The target was a DUF4878 domain-containing protein from an unclassified Nitrospinota bacterium.

Target sequence: MKKNLSILLAVLISAFIGCNWSQADLPKEPPEEVVKRFYFLLSQKGKAPAAEARKLISTKFGTIEEDTFMRWTEQYDPDTKIKIMDSSISNKKDAKGNIIARVTVEYSVPSAFGTPFTSKSQTNLILDEKEKRWKIDFMAETKDEESFRKEG

Starting minibinder sequence: SKEERKKLLEELERRYRQLVKEGKSDKEQKSLLLEYIDKLIKELPDLDPFFFYMSADKIIREVKNE

Co-folded model of the target and the binder:
Amino acid sequence: MKKNLSILLAVLISAFIGCNWSQADLPKEPPEEVVKRFYFLLSQKGKAPAAEARKLISTKFGTIEEDTFMRWTEQYDPDTKIKIMDSSISNKKDAKGNIIARVTVEYSVPSAFGTPFTSKSQTNLILDEKEKRWKIDFMAETKDEESFRKEG
Amino acid sequence: SKEERKKLLEELERRYRQLVKEGKSDKEQKSLLLEYIDKLIKELPDLDPFFFYMSADKIIREVKNE
């Protein structure tokens, strides 16, 4: 009897400490699909697709100005190939109370010198509570790497 | 390359402050800073361009609000 009670208490404490939000409230569109859609819109080149892409960026840490965003989209090579390498959603909120996700993206850009230039980067997303959608956050500080446990 | 990123951000801020001291218009100050980022991204293709463009807007806001 005491062993079973102690196990129940440990489970309850672990659940209370380890999770403070319900995964049933997550948007249907997962974080990796938001990232794919963002780069798809950039590849279309134009004011309208760029305006839609800009809406996918979180305003949590301020707004990227439209002229700055347009400048960046004009530098984006539309022949860029995007591959999603990993996607995870934290089971803990960050220190500021955000529900966060991380998507690892591989970029491949054609090179005039034969071999495509390939780079990997991690893209952070925050759940936007008003819209109930994942938003890209390029300025986020990621303090709890272990919350994204897929490998360890 | 986190240390390299930090040094590049410090250089961006230094360049922006210099443009402000030179008395250029706000529009020209921003345009010249973004031109530098354009060059930086082409010369260092492993950099994340979006991070630096967003950092420029942050730098401008912070310097102008001092």

All structures and effects described here came from computation, and none was measured by experiment.

With the starting design as the reference, the binder swap Leu34Phe lowered predicted binding. Leu34, on the second helix, had rested against the target's Thr68 and Arg71. The variant could not be placed with confidence, so its contacts were unknown, but a rigid ring may have fitted there less easily than leucine.

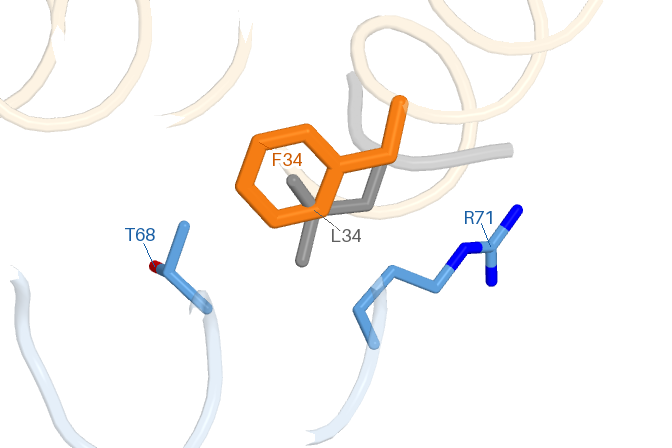
Leu34Phe beside target Thr68 and Arg71, with the old side chain in gray, the new one in orange and target residues in blue. These views use one predicted model apiece and draw its polar contacts as dashes; a bond that most other predictions lack is treated as absent in the text.

In the Phe50Trp design, the modelled interaction with the target was weakened. Phe50, on the binder's third helix, had occupied a hydrophobic patch formed by the target's Phe38, Ile57, Ile64, Phe69, Trp72 and Phe138. No reliable pose emerged with tryptophan, whose greasy character suited the site but whose size probably did not.

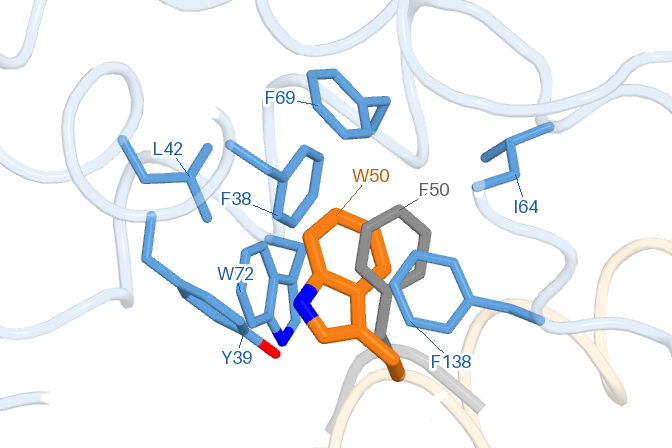
Phe50Trp among target Phe38, Ile64, Phe69, Trp72 and Phe138.

Pro45Tyr left the binder's predicted hold looser than the reference's. This loop proline had only grazed the target's Phe117, and the variant's placement was uncertain. So faint a contact hardly explained the loss, though proline may have helped to shape the loop.

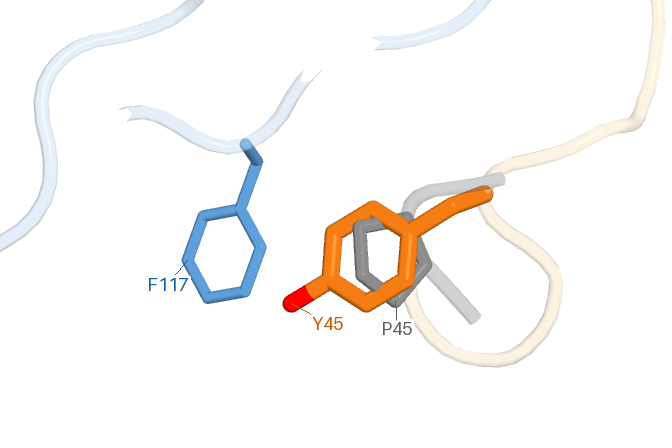
Pro45Tyr near target Phe117.

The Tyr53Glu design was predicted to be far less able to bind. Tyr53, on the third helix, had lain against the target's Thr68 and Trp72. The variant found no convincing pose, presumably because a charged carboxylate was a poor substitute for a broad ring next to tryptophan.

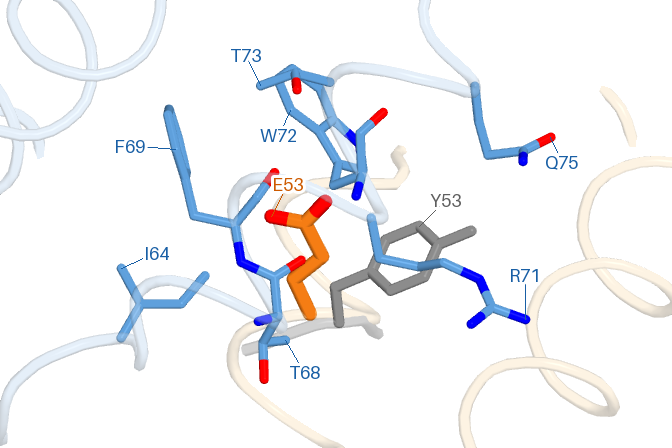
Tyr53Glu, laid onto the earlier design's pose, near target Thr68, Arg71 and Trp72.

Owing to Leu34Ile, the modelled complex weakened. The swap kept the size and hydrophobicity of the side chain that had met the target's Thr68 and Arg71, yet the binding mode became unclear. Shape therefore seemed to matter, and isoleucine, which branches next to the backbone, is also somewhat less at home in a helix.

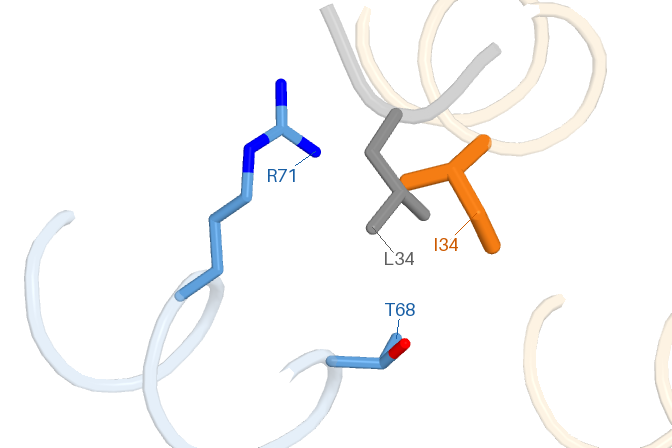
Leu34Ile beside target Thr68 and Arg71.

With Tyr53Leu, predicted binding went down, though less steeply than with glutamate, and there was no trustworthy pose to inspect. Leucine probably preserved some of the nonpolar surface offered to the target's Thr68 and Trp72, without matching the ring's reach or flat face.

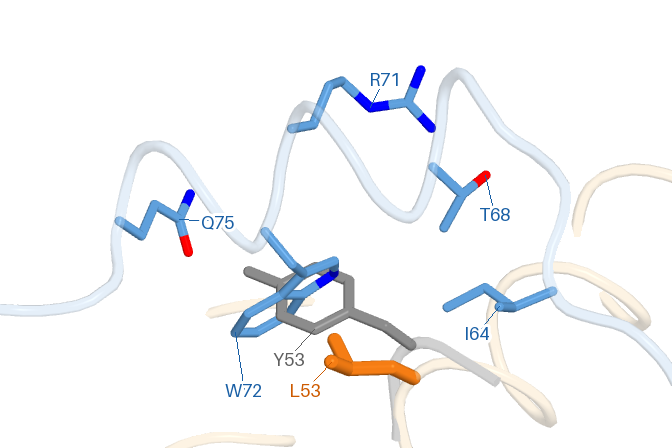
Tyr53Leu near target Thr68, Arg71 and Trp72.

In the Glu35Trp design, the computed interaction was greatly weakened. Glu35, on the binder's second helix, had only brushed the target's Arg71, and the variant had no well-defined position on the target. Losing a negative charge near that arginine and adding a bulky ring could both have contributed.

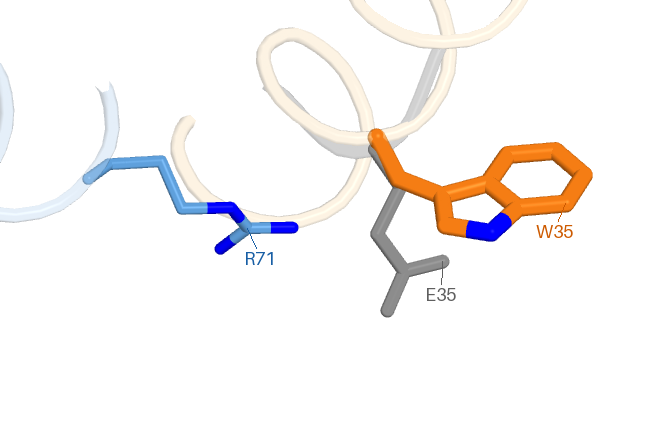
Glu35Trp, laid onto the earlier design's pose, near target Arg71.

Phe50Tyr left the predicted hold about as it was. Tyrosine kept the contacts with the target's Ile57, Ile64, Phe69, Trp72 and Phe138 but lost Phe38, while the binder's Met54 parted from Phe138. The patch apparently tolerated a hydroxyl without rewarding it, and the reference kept phenylalanine.

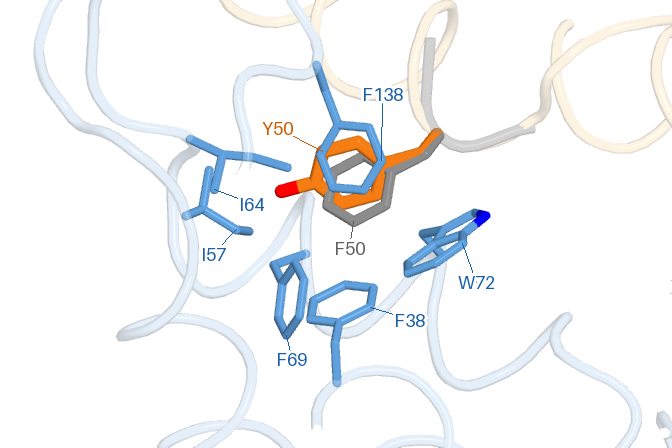
Phe50Tyr among target Phe38, Ile57, Ile64, Phe69, Trp72 and Phe138.

The Pro49Met design was expected to bind less well. Pro49, early in the binder's third helix, had sat against the target's Trp72, and the methionine variant could not be positioned reliably. Proline stacks well on aromatic rings and suits the first turn of a helix, advantages that a flexible methionine may have forfeited.

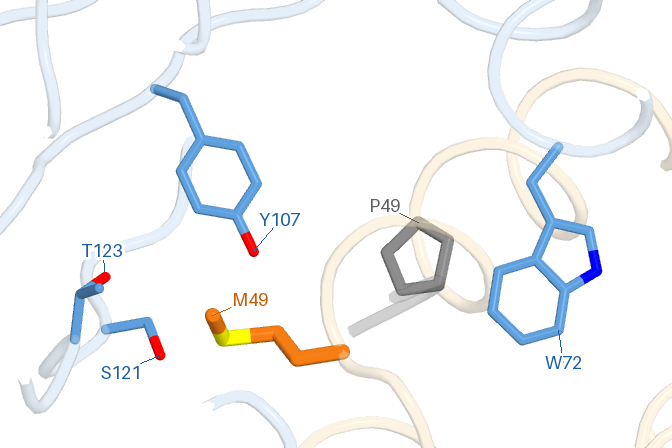
Pro49Met near target Trp72, Tyr107, Ser121 and Thr123.

Owing to Phe50Leu, the modelled complex strengthened. Leucine held on to the target's Phe38, Phe69, Trp72 and Phe138 while giving up Ile57 and Ile64, so a broader footprint was not the explanation. Taken with the tryptophan and tyrosine results, this suggested a site of limited room, where a compact side chain settled more comfortably among the aromatic rings. This design became the reference.

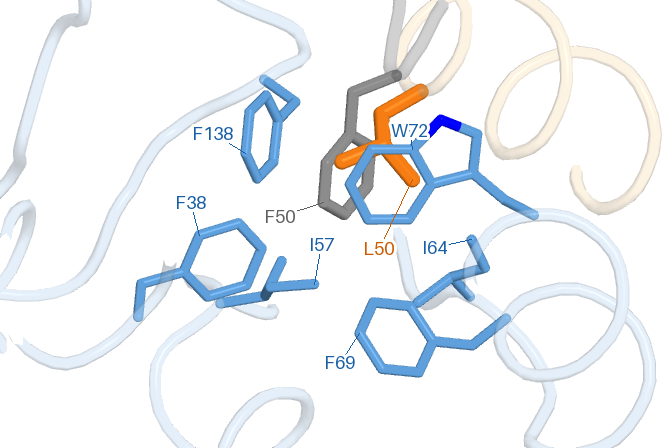
Phe50Leu among target Phe38, Ile57, Ile64, Phe69, Trp72 and Phe138.

When Leu34Phe was repeated with Leu50 in place, predicted binding fell sharply. Leucine had still been touching the target's Thr68 and Arg71, and phenylalanine again left the pose unresolved. The change at position 50 had evidently done nothing to accommodate a ring here.

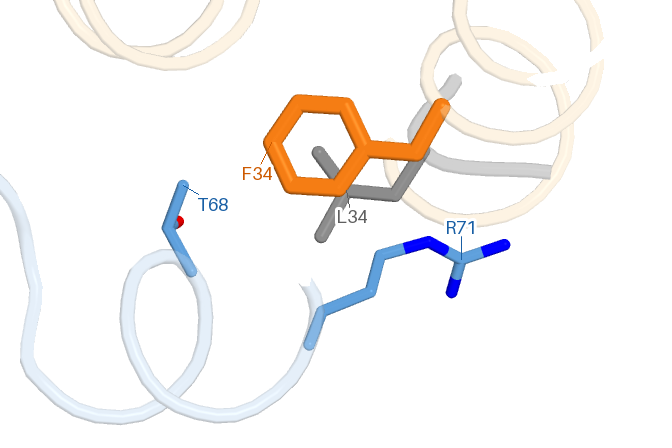
Leu34Phe beside target Thr68 and Arg71.

In the Glu35Asp design, the predicted interaction was strengthened. Where glutamate had made only glancing contact with the target's Arg71, aspartate formed a salt bridge. The charge was unchanged, so the shorter, less flexible side chain probably presented its carboxylate better. The swap joined Phe50Leu in the new reference.

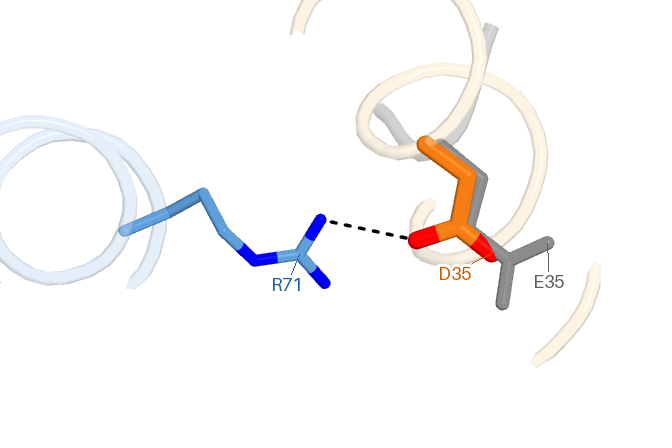
Glu35Asp beside target Arg71.

Lys30Phe left the modelled hold much looser. Lys30, on the binder's second helix, had made a salt bridge with the target's Asp67 and a hydrogen bond to Thr68. Phenylalanine could supply neither, which likely accounted for the loss, although the variant gave no dependable pose.

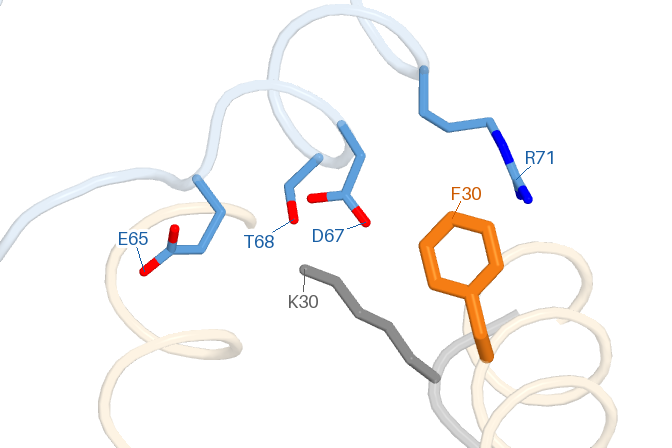
Lys30Phe, laid onto the earlier design's pose, near target Glu65, Asp67, Thr68 and Arg71.

The Tyr53Thr design was predicted to be much less able to bind. In the current reference, the tyrosine lay against the target's Arg71 as well as Thr68 and Trp72. With threonine the arrangement became doubtful, plausibly because so short a side chain could not cover that surface.

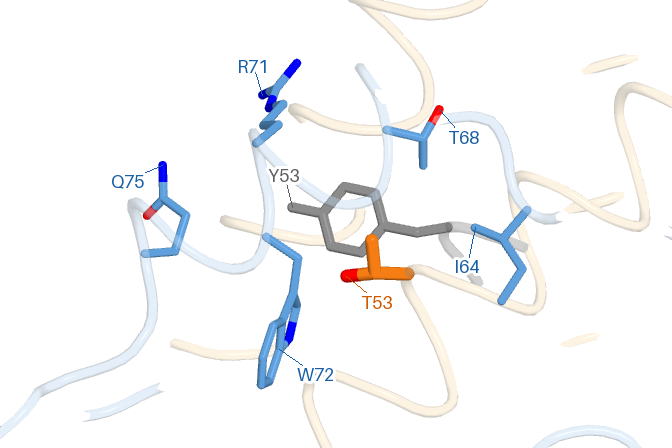
Tyr53Thr near target Thr68, Arg71 and Trp72.

Owing to Leu34Tyr, the computed complex weakened greatly. Leu34 by then contacted only the target's Arg71, yet replacing it again left no credible pose. Tyrosine, phenylalanine and isoleucine had all fared worse, pointing to a need for leucine's particular shape, whether against the target or within the binder.

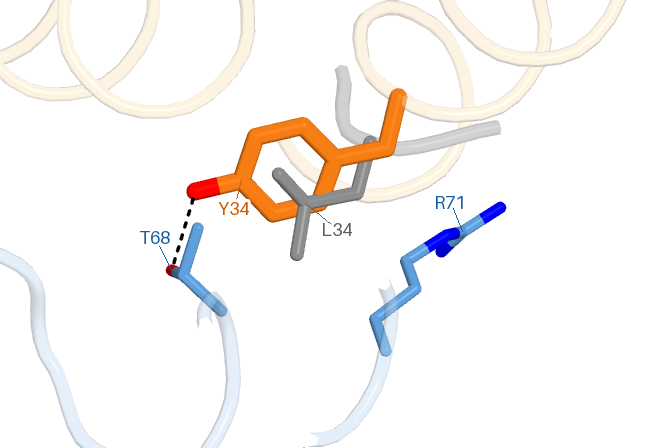
Leu34Tyr near target Thr68 and Arg71.

With Leu47Gln, predicted binding went up. Neither side chain at this loop position made lasting contact with the target, but the binder's Asp48 now touched the target's Phe138, and Met54 reached Thr63. The effect thus appeared indirect, perhaps through a polar residue letting the loop and the following helix settle differently. This design became the reference.

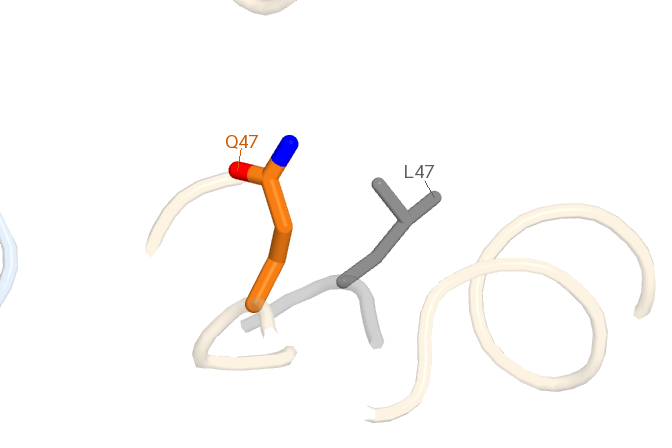
Leu47Gln, with no target residue close enough to be drawn.

The best design overall carried Glu35Asp/Leu47Gln/Phe50Leu. It was predicted to bind far better than the start, and its interface was modelled with confidence.

Final sequence: SKEERKKLLEELERRYRQLVKEGKSDKEQKSLLLDYIDKLIKELPDQDPLFFYMSADKIIREVKNE

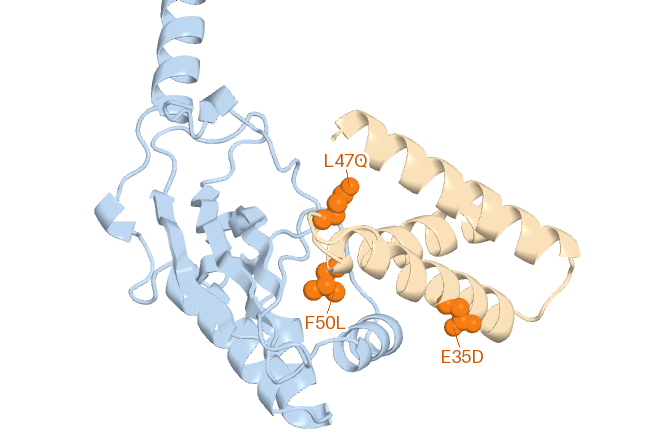
The final complex, with the target in pale blue, the binder in pale orange and the side chains that differ from the start as orange spheres.

For this target, the predictions favored a closely fitted hydrophobic center on the binder's third helix. Position 50 did best with a compact leucine against the target's Phe38, Phe69, Trp72 and Phe138, flanked by proline at 49 and tyrosine at 53, both on Trp72. On the second helix, they favored lysine at 30 for the target's Asp67 and Thr68, and leucine at 34 and aspartate at 35 for Arg71. In the loop, proline at 45 and glutamine at 47 were preferred despite little or no direct contact.

Other binder residues contributed contacts but were never varied. Met54 covered the target's Ile57, Thr63, Ile64, Phe138 and Met139, with Phe51 also on Met139. Asp38 paired with Arg71 and Arg61 with Glu65, while Asp57 hydrogen-bonded to Thr68 and the Glu65 backbone. From the first helix, Lys2 touched Glu141 and Arg5 hydrogen-bonded to the Ala140 backbone.

The predictions argued against aromatic rings at binder positions 30, 34, 35 and 45, isoleucine at 34, methionine at 49, tryptophan at 50, and smaller or acidic replacements for Tyr53. Added bulk never improved predicted binding, whereas a better-fitting side chain and a better-placed charge appeared to.